Mutating a minibinder against a DUF465 protein

The target is a DUF465 domain-containing protein from Rhodobacterales, possibly a single domain of it.

Target sequence: MTDLNHELAVEFPDQVEKMEALKASDESFAKLFDAYHEINAKVIAAETLEHPTDHFHEEDLKKQRANLKDEIYKRLAG

Starting minibinder: MSEEEKRKLAEEILKFFEKRIEEMKAKGASPEAIYNAKFVHTFLSYALELNIDRLSSRKAKKIFKAIDEYFETGNQFKFFESMKKIINQ

This is the structural model for those sequences.
Amino acid sequence: MTDLNHELAVEFPDQVEKMEALKASDESFAKLFDAYHEINAKVIAAETLEHPTDHFHEEDLKKQRANLKDEIYKRLAG
Amino acid sequence: MSEEEKRKLAEEILKFFEKRIEEMKAKGASPEAIYNAKFVHTFLSYALELNIDRLSSRKAKKIFKAIDEYFETGNQFKFFESMKKIINQ
Repeated sequence: MTDLNHELAVEFPDQVEKMEALKASDESFAKLFDAYHEINAKVIAAETLEHPTDHFHEEDLKKQRANLKDEIYKRLAG
Repeated sequence: MSEEEKRKLAEEILKFFEKRIEEMKAKGASPEAIYNAKFVHTFLSYALELNIDRLSSRKAKKIFKAIDEYFETGNQFKFFESMKKIINQ
């Protein structure tokens, strides 16, 4: 199964309104949101087209996604 | 095909997808549908980047058809599986 369950609305379901407000009003948050979106699409591509030589790159992408998720969480906490 | 020709072909595929996104916007597609199409575009861009050495004119024709099917059905999961099959041929 692809890793589409990592969409931010699924990860932070009670914060969707705050996410949309921050995305619209805060350029640095919008950049974080877009970066997460791009990384997640790359993880899905790597998982879907998985090849033995791609495994380490896939894991690095997943670490980047987790780091971005943590930064987004910090911005939503408050 | 040379590496340059493969990259130009990949660029043509991505521009075709982008044109279809602009068409759906012009037809009043929802923000959610546009967001999902942009997600699929990033998937496609990265899938082509990772597999550029395996691209051919025959595979490109199949990819163009898969793109048409995605915009007709909205079925992103079928598109992902189609790309997997095409790339691994």

Every structure and binding effect described here was predicted by computation, not measured.

1. Two binder mutations, lysine 27 to glutamate and threonine 42 to tryptophan, were predicted to make binding much tighter. In the binder's second helix, Thr42 had met only target Ala41, whereas the broad tryptophan ring lay against target Asp34, His37 and Glu38. Binder Lys38 gained a salt bridge to target Asp34, though binder Tyr46 left target Ala45. Position 27, in the first helix, had no lasting target contact either way. Both mutations were kept.

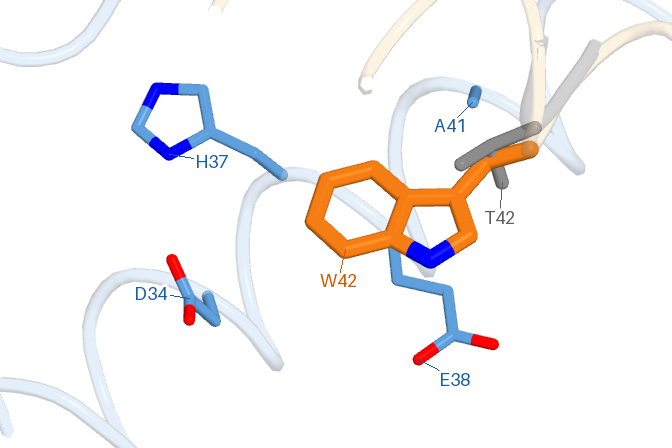
Threonine 42 to tryptophan, with the old side chain gray, the new one orange, and target Asp34, His37, Glu38 and Ala41 blue. Here and below, any dashes link polar atoms that lie close in one sampled model; the text counts only contacts that most of the models share.

2. With phenylalanine 39 changed to methionine, the binder was predicted to bind far more weakly. Phe39, in the second helix, had nestled against target His37, Asn40, Ala41 and Ile44, and the variant could not be placed reliably. A flexible chain probably filled this patch less well than a flat ring.

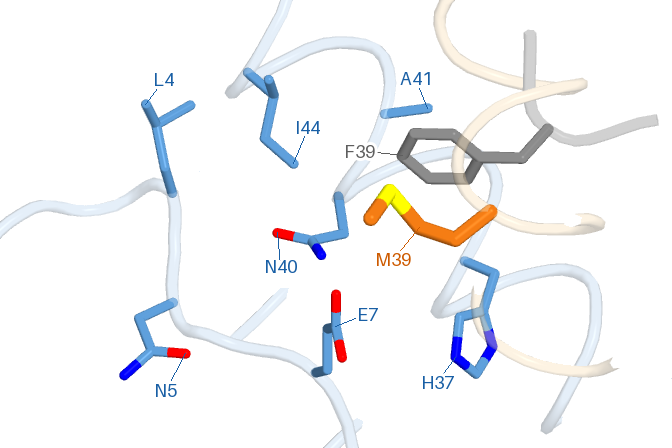
Phenylalanine 39 to methionine, near target His37, Asn40, Ala41 and Ile44.

3. Alanine 47 to histidine had a strongly negative predicted effect. Ala47, also in the second helix, had only grazed target Leu49. The variant docked differently, with His47 brushing target Glu71, suggesting that the original arrangement had little room for a ring here.

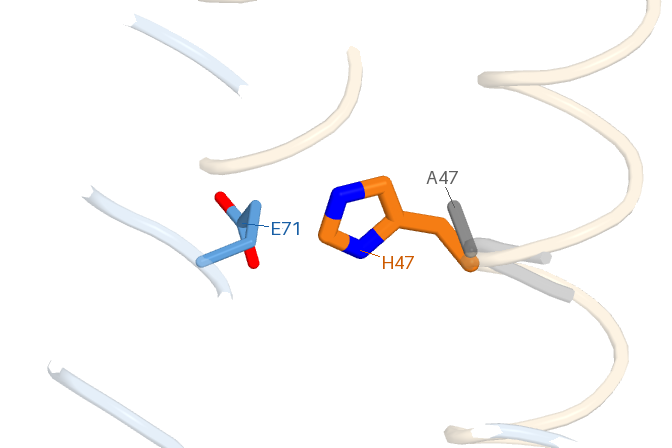
Alanine 47 to histidine, near target Glu71, with the old binder overlaid on the new pose.

4. Reverting tryptophan 42 to threonine greatly weakened predicted binding. The side chain gave up target Asp34, His37 and Glu38 for Ala41 alone, and binder Lys38 lost its salt bridge, although binder Tyr46 regained target Ala45. Since Glu27 remained, this trial singled out tryptophan as the main source of the first gain.

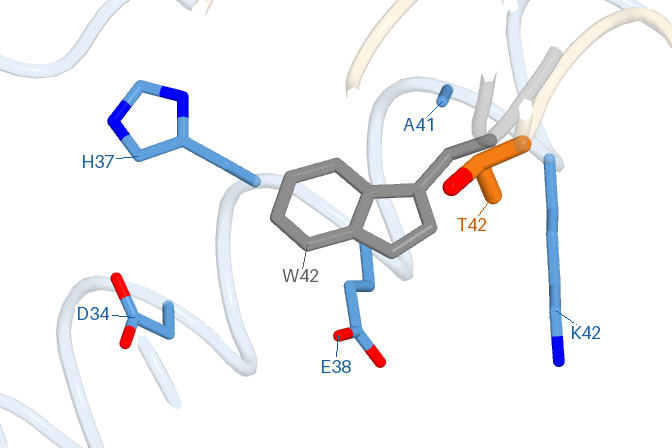
Tryptophan 42 to threonine, near target Asp34, His37, Glu38 and Ala41.

5. For alanine 47 to leucine, the predicted effect was strongly negative. The faint contact with target Leu49 gave way to an uncertain binding position. Polar histidine and nonpolar leucine had now both fared poorly, pointing to size as the likely problem.

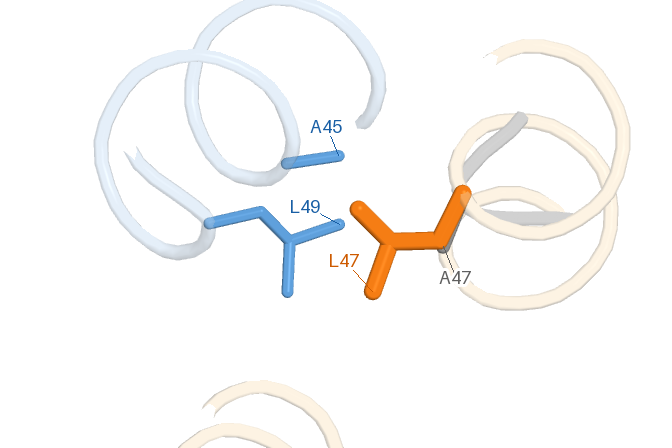
Alanine 47 to leucine, overlaid on the earlier pose near target Ala45 and Leu49.

6. Phenylalanine 39 to threonine, together with phenylalanine 77 to proline, was predicted to weaken binding sharply, and no dependable complex emerged. Threonine was probably too small to cover the target patch from His37 to Ile44. Phe77 had rested on target Leu4, and proline may also have distorted the binder's fourth helix. Either mutation could have been responsible.

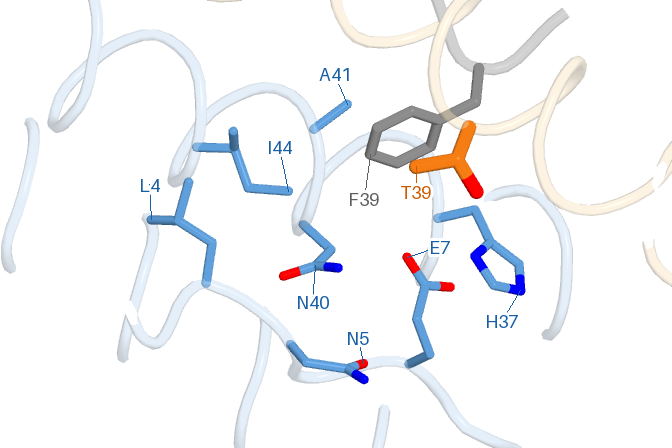
Phenylalanine 39 to threonine, near target His37, Asn40, Ala41 and Ile44.

7. The variant carrying lysine 38 to methionine was predicted to bind much more weakly and had no well-defined placement. Methionine is similar in length but uncharged, so it could not reproduce the salt bridge to target Asp34. That charge pair appeared to be important.

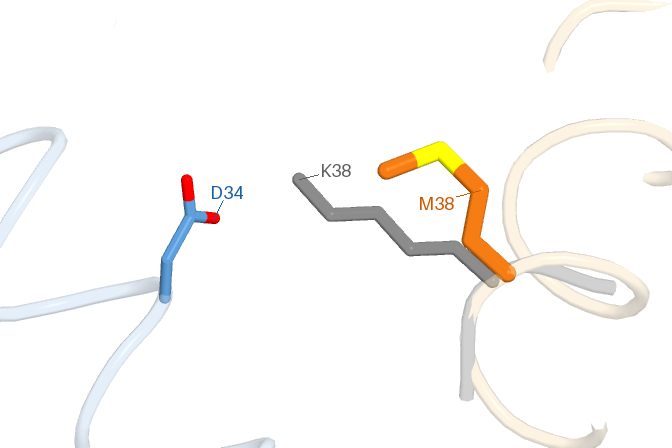
Lysine 38 to methionine, beside target Asp34.

8. Combining alanine 47 to leucine with arginine 54 to lysine gave a large negative predicted effect. Their light contacts, with target Leu49 and Pro52 respectively, could not be followed because the docking became unreliable. Leu47 had done the same alone, so little could be learned about Lys54.

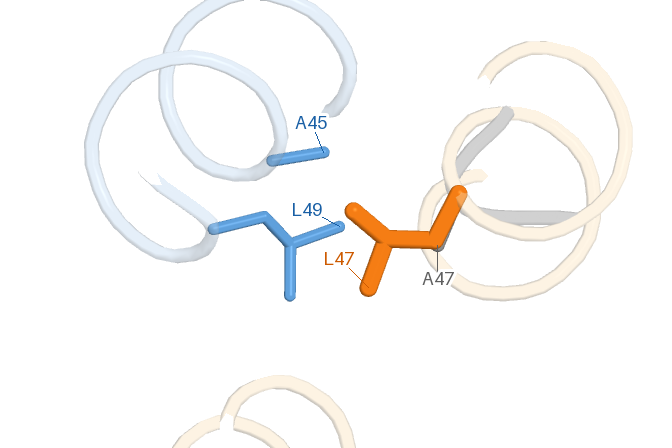
Alanine 47 to leucine, overlaid on the earlier pose near target Ala45 and Leu49.

9. After phenylalanine 64 to lysine, the binder was predicted to bind more tightly. Neither side chain at this position in the third helix stayed in touch with the target, so the contacts did not explain the gain. Lys64 joined Glu27 and Trp42 in the best design so far.

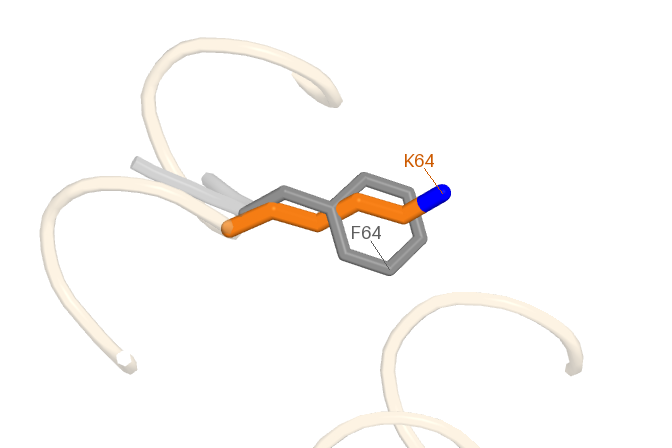
Phenylalanine 64 to lysine, with no target residue close enough to draw.

10. Tyrosine 35 to phenylalanine and tyrosine 46 to lysine together made predicted binding far weaker, leaving the complex poorly defined. Both sat in the second helix. Tyr35 had lain against target Phe33, Asp34 and His37, hydrogen bonding to Asp34; Tyr46 had met target Lys42 and Leu61, hydrogen bonding to His57. Phenylalanine lacked the hydroxyl, while lysine removed a ring and might have repelled target Lys42. Their effects could not be separated.

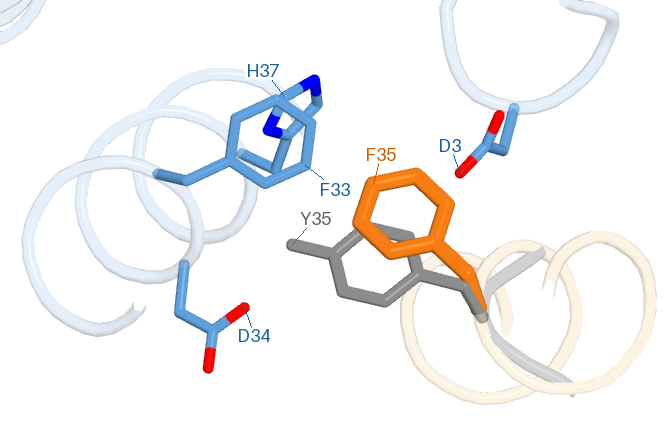
Tyrosine 35 to phenylalanine, overlaid on the earlier pose near target Phe33, Asp34 and His37.

11. The predicted effect of tyrosine 35 to isoleucine with phenylalanine 39 to tryptophan was strongly negative. No trustworthy arrangement was found. Isoleucine offered neither a ring nor a hydrogen bond to target Asp34, and tryptophan may have crowded the patch around target Ala41, but neither was tested alone.

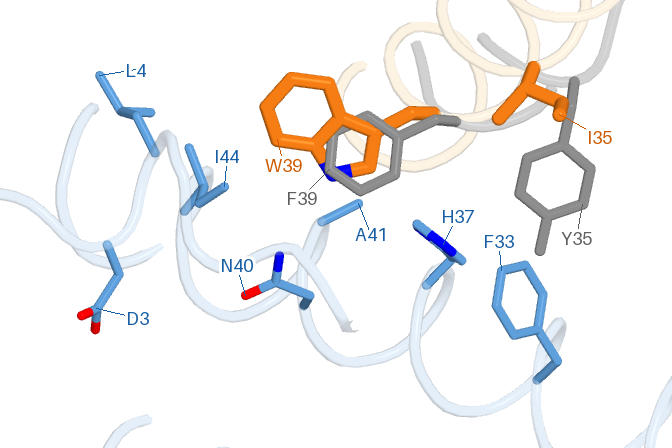
Phenylalanine 39 to tryptophan and tyrosine 35 to isoleucine, near target Phe33, His37, Ala41 and Ile44.

12. With phenylalanine 17 changed to tyrosine, the design was predicted to bind more weakly. This position in the first helix had no persistent target contact before or after. The added hydroxyl might have disturbed the binder's own packing, but the interface offered no explanation.

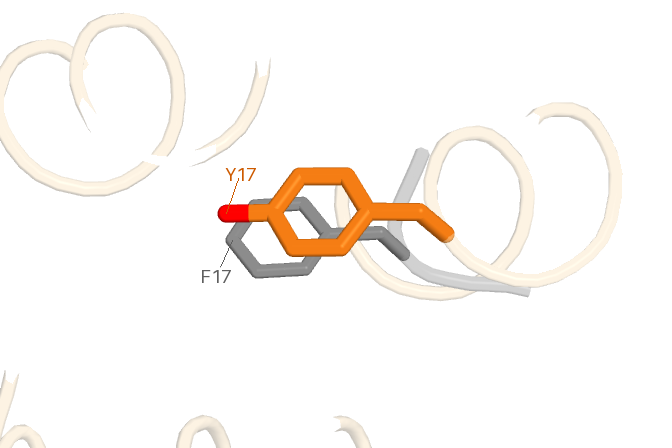
Phenylalanine 17 to tyrosine, with no target residue near enough to show.

13. Asparagine 51 to alanine plus glutamine 76 to arginine had a positive predicted effect. Asn51, in the second helix, had skimmed target Leu49 and His51, while alanine skimmed only Leu49. In the fourth helix, Gln76 had lacked a regular partner, but arginine formed a salt bridge with target Glu7. Binder Leu50 and Ile87 also settled against target Leu49, and binder Tyr46 against target Ala45. The charge pair and the closer packing could each have helped, and both mutations were carried forward.

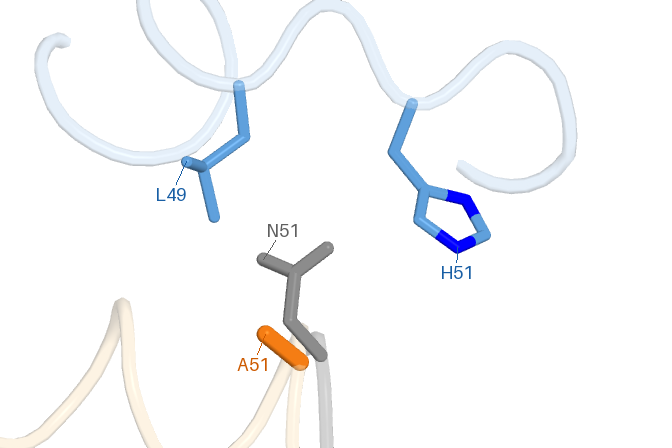
Asparagine 51 to alanine, near target Leu49 and His51.

14. Changing tryptophan 42 to phenylalanine and arginine 76 to tyrosine was predicted to loosen binding greatly. The smaller ring at 42 reached only target Glu38, and Tyr76 traded the salt bridge with target Glu7 for packing and a hydrogen bond with target Asp3. The bridge from binder Lys38 also disappeared. New contacts, from binder Phe39 to target Leu4 and binder Leu50 to target Asp54, apparently did not compensate.

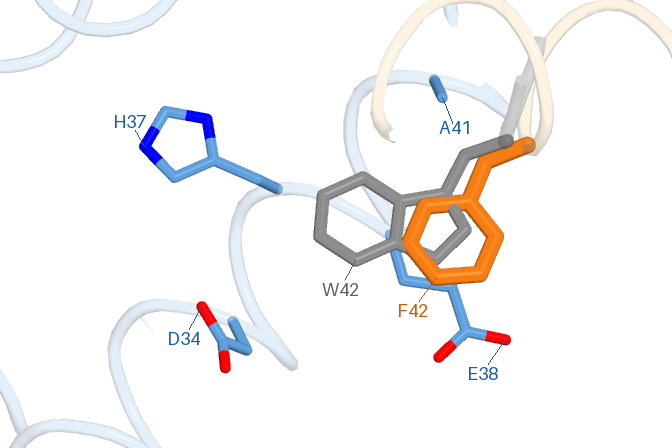
Tryptophan 42 to phenylalanine, near target Asp34, His37, Glu38 and Ala41.

15. Lysine 84 to arginine left predicted binding essentially unchanged. This fourth-helix position kept its contact with target Thr48 but lost its salt bridge to target Glu50, suggesting that the bridge contributed little. Lys84 was retained.

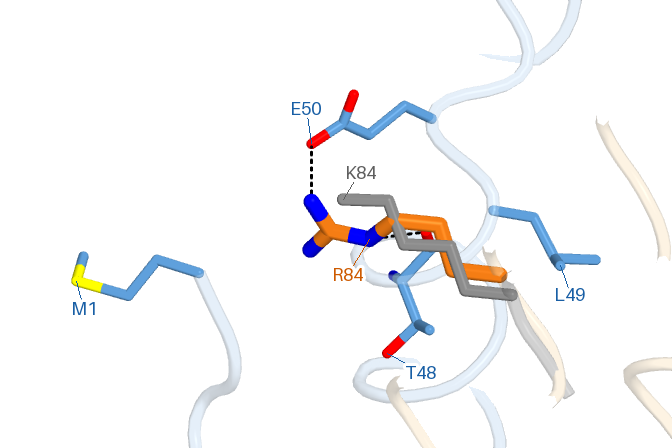
Lysine 84 to arginine, near target Thr48, Leu49 and Glu50.

16. A binder with lysine 38 to glutamate and leucine 50 to phenylalanine was predicted to bind far more weakly. Glu38 lost the bridge to target Asp34, which probably now repelled it. Phe50 added target Lys42 and Ala45 to leucine's partners, Ala46 and Leu49. Binder Tyr35 shifted its hydrogen bond from target Asp34 to His37, and binder Tyr46 left target Ala45 and His57 for Glu38. The charge reversal was a likely cause, given trial 7, but the bulkier Phe50 may have contributed.

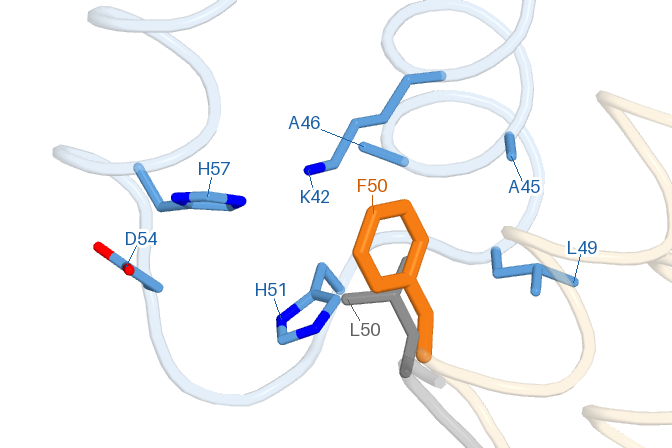
Leucine 50 to phenylalanine, near target Lys42, Ala45, Ala46 and Leu49.

17. Phenylalanine 43 to methionine produced a large drop in predicted binding. Methionine, in the second helix, still reached target Ala45 and Thr48 but missed Ile44, and binder Phe39 lost target Asn40. The ring seemed necessary both to cover this largely nonpolar surface and to keep its neighbor seated.

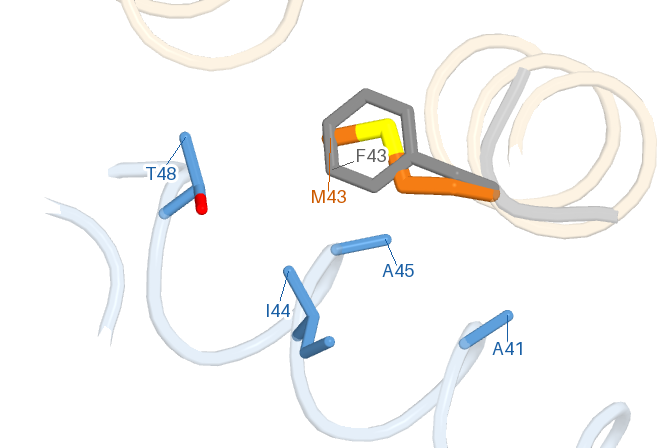
Phenylalanine 43 to methionine, near target Ile44, Ala45 and Thr48.

18. Two reversions, tryptophan 42 to threonine and alanine 51 to asparagine, had a strongly negative predicted effect. Thr42 met target Glu38 and Ala41 but not Asp34 or His37, and Asn51 again grazed target His51 as well as Leu49. Binder Tyr35 and Lys38 lost their polar bonds to target Asp34, and binder Leu50 left target Leu49. As trial 4 suggested, losing tryptophan could have been enough.

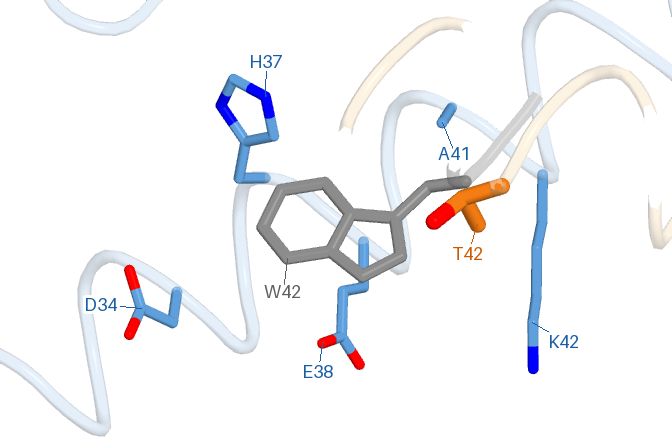
Tryptophan 42 to threonine, near target Asp34, His37, Glu38 and Ala41.

The best design overall came from trial 13 and carried Glu27, Trp42, Ala51, Lys64 and Arg76. It was predicted to bind much more tightly than the starting design, with a confidently modelled interface.

Final sequence: MSEEEKRKLAEEILKFFEKRIEEMKAEGASPEAIYNAKFVHWFLSYALELAIDRLSSRKAKKIKKAIDEYFETGNRFKFFESMKKIINQ

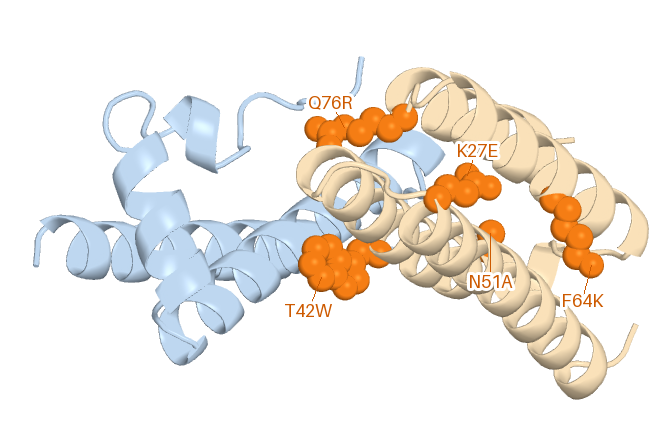
The final complex, with the target pale blue, the binder pale orange and the side chains that differ from the start as orange spheres.

For this target, the predictions favored an aromatic face on the binder's second helix: Trp42 across target Asp34, His37 and Glu38, with Phe39 and Phe43 covering the surface around target Ile44. Binder Tyr35 and Tyr46 added packing and hydrogen bonds to target Asp34 and His57, though they were only tested alongside other mutations. Positive charge was favored at binder position 38, opposite target Asp34, and possibly at 76, opposite target Glu7, while lysine or arginine served at 84. Nonpolar binder residues completed the interface, with Leu50 and Ile87 against target Leu49 and Phe80 against target Ile44. The predictions argued against shrinking binder position 42, replacing the rings at 39 or 43 with flexible chains, removing the positive charge at 38, or putting a bulky side chain in place of Ala47.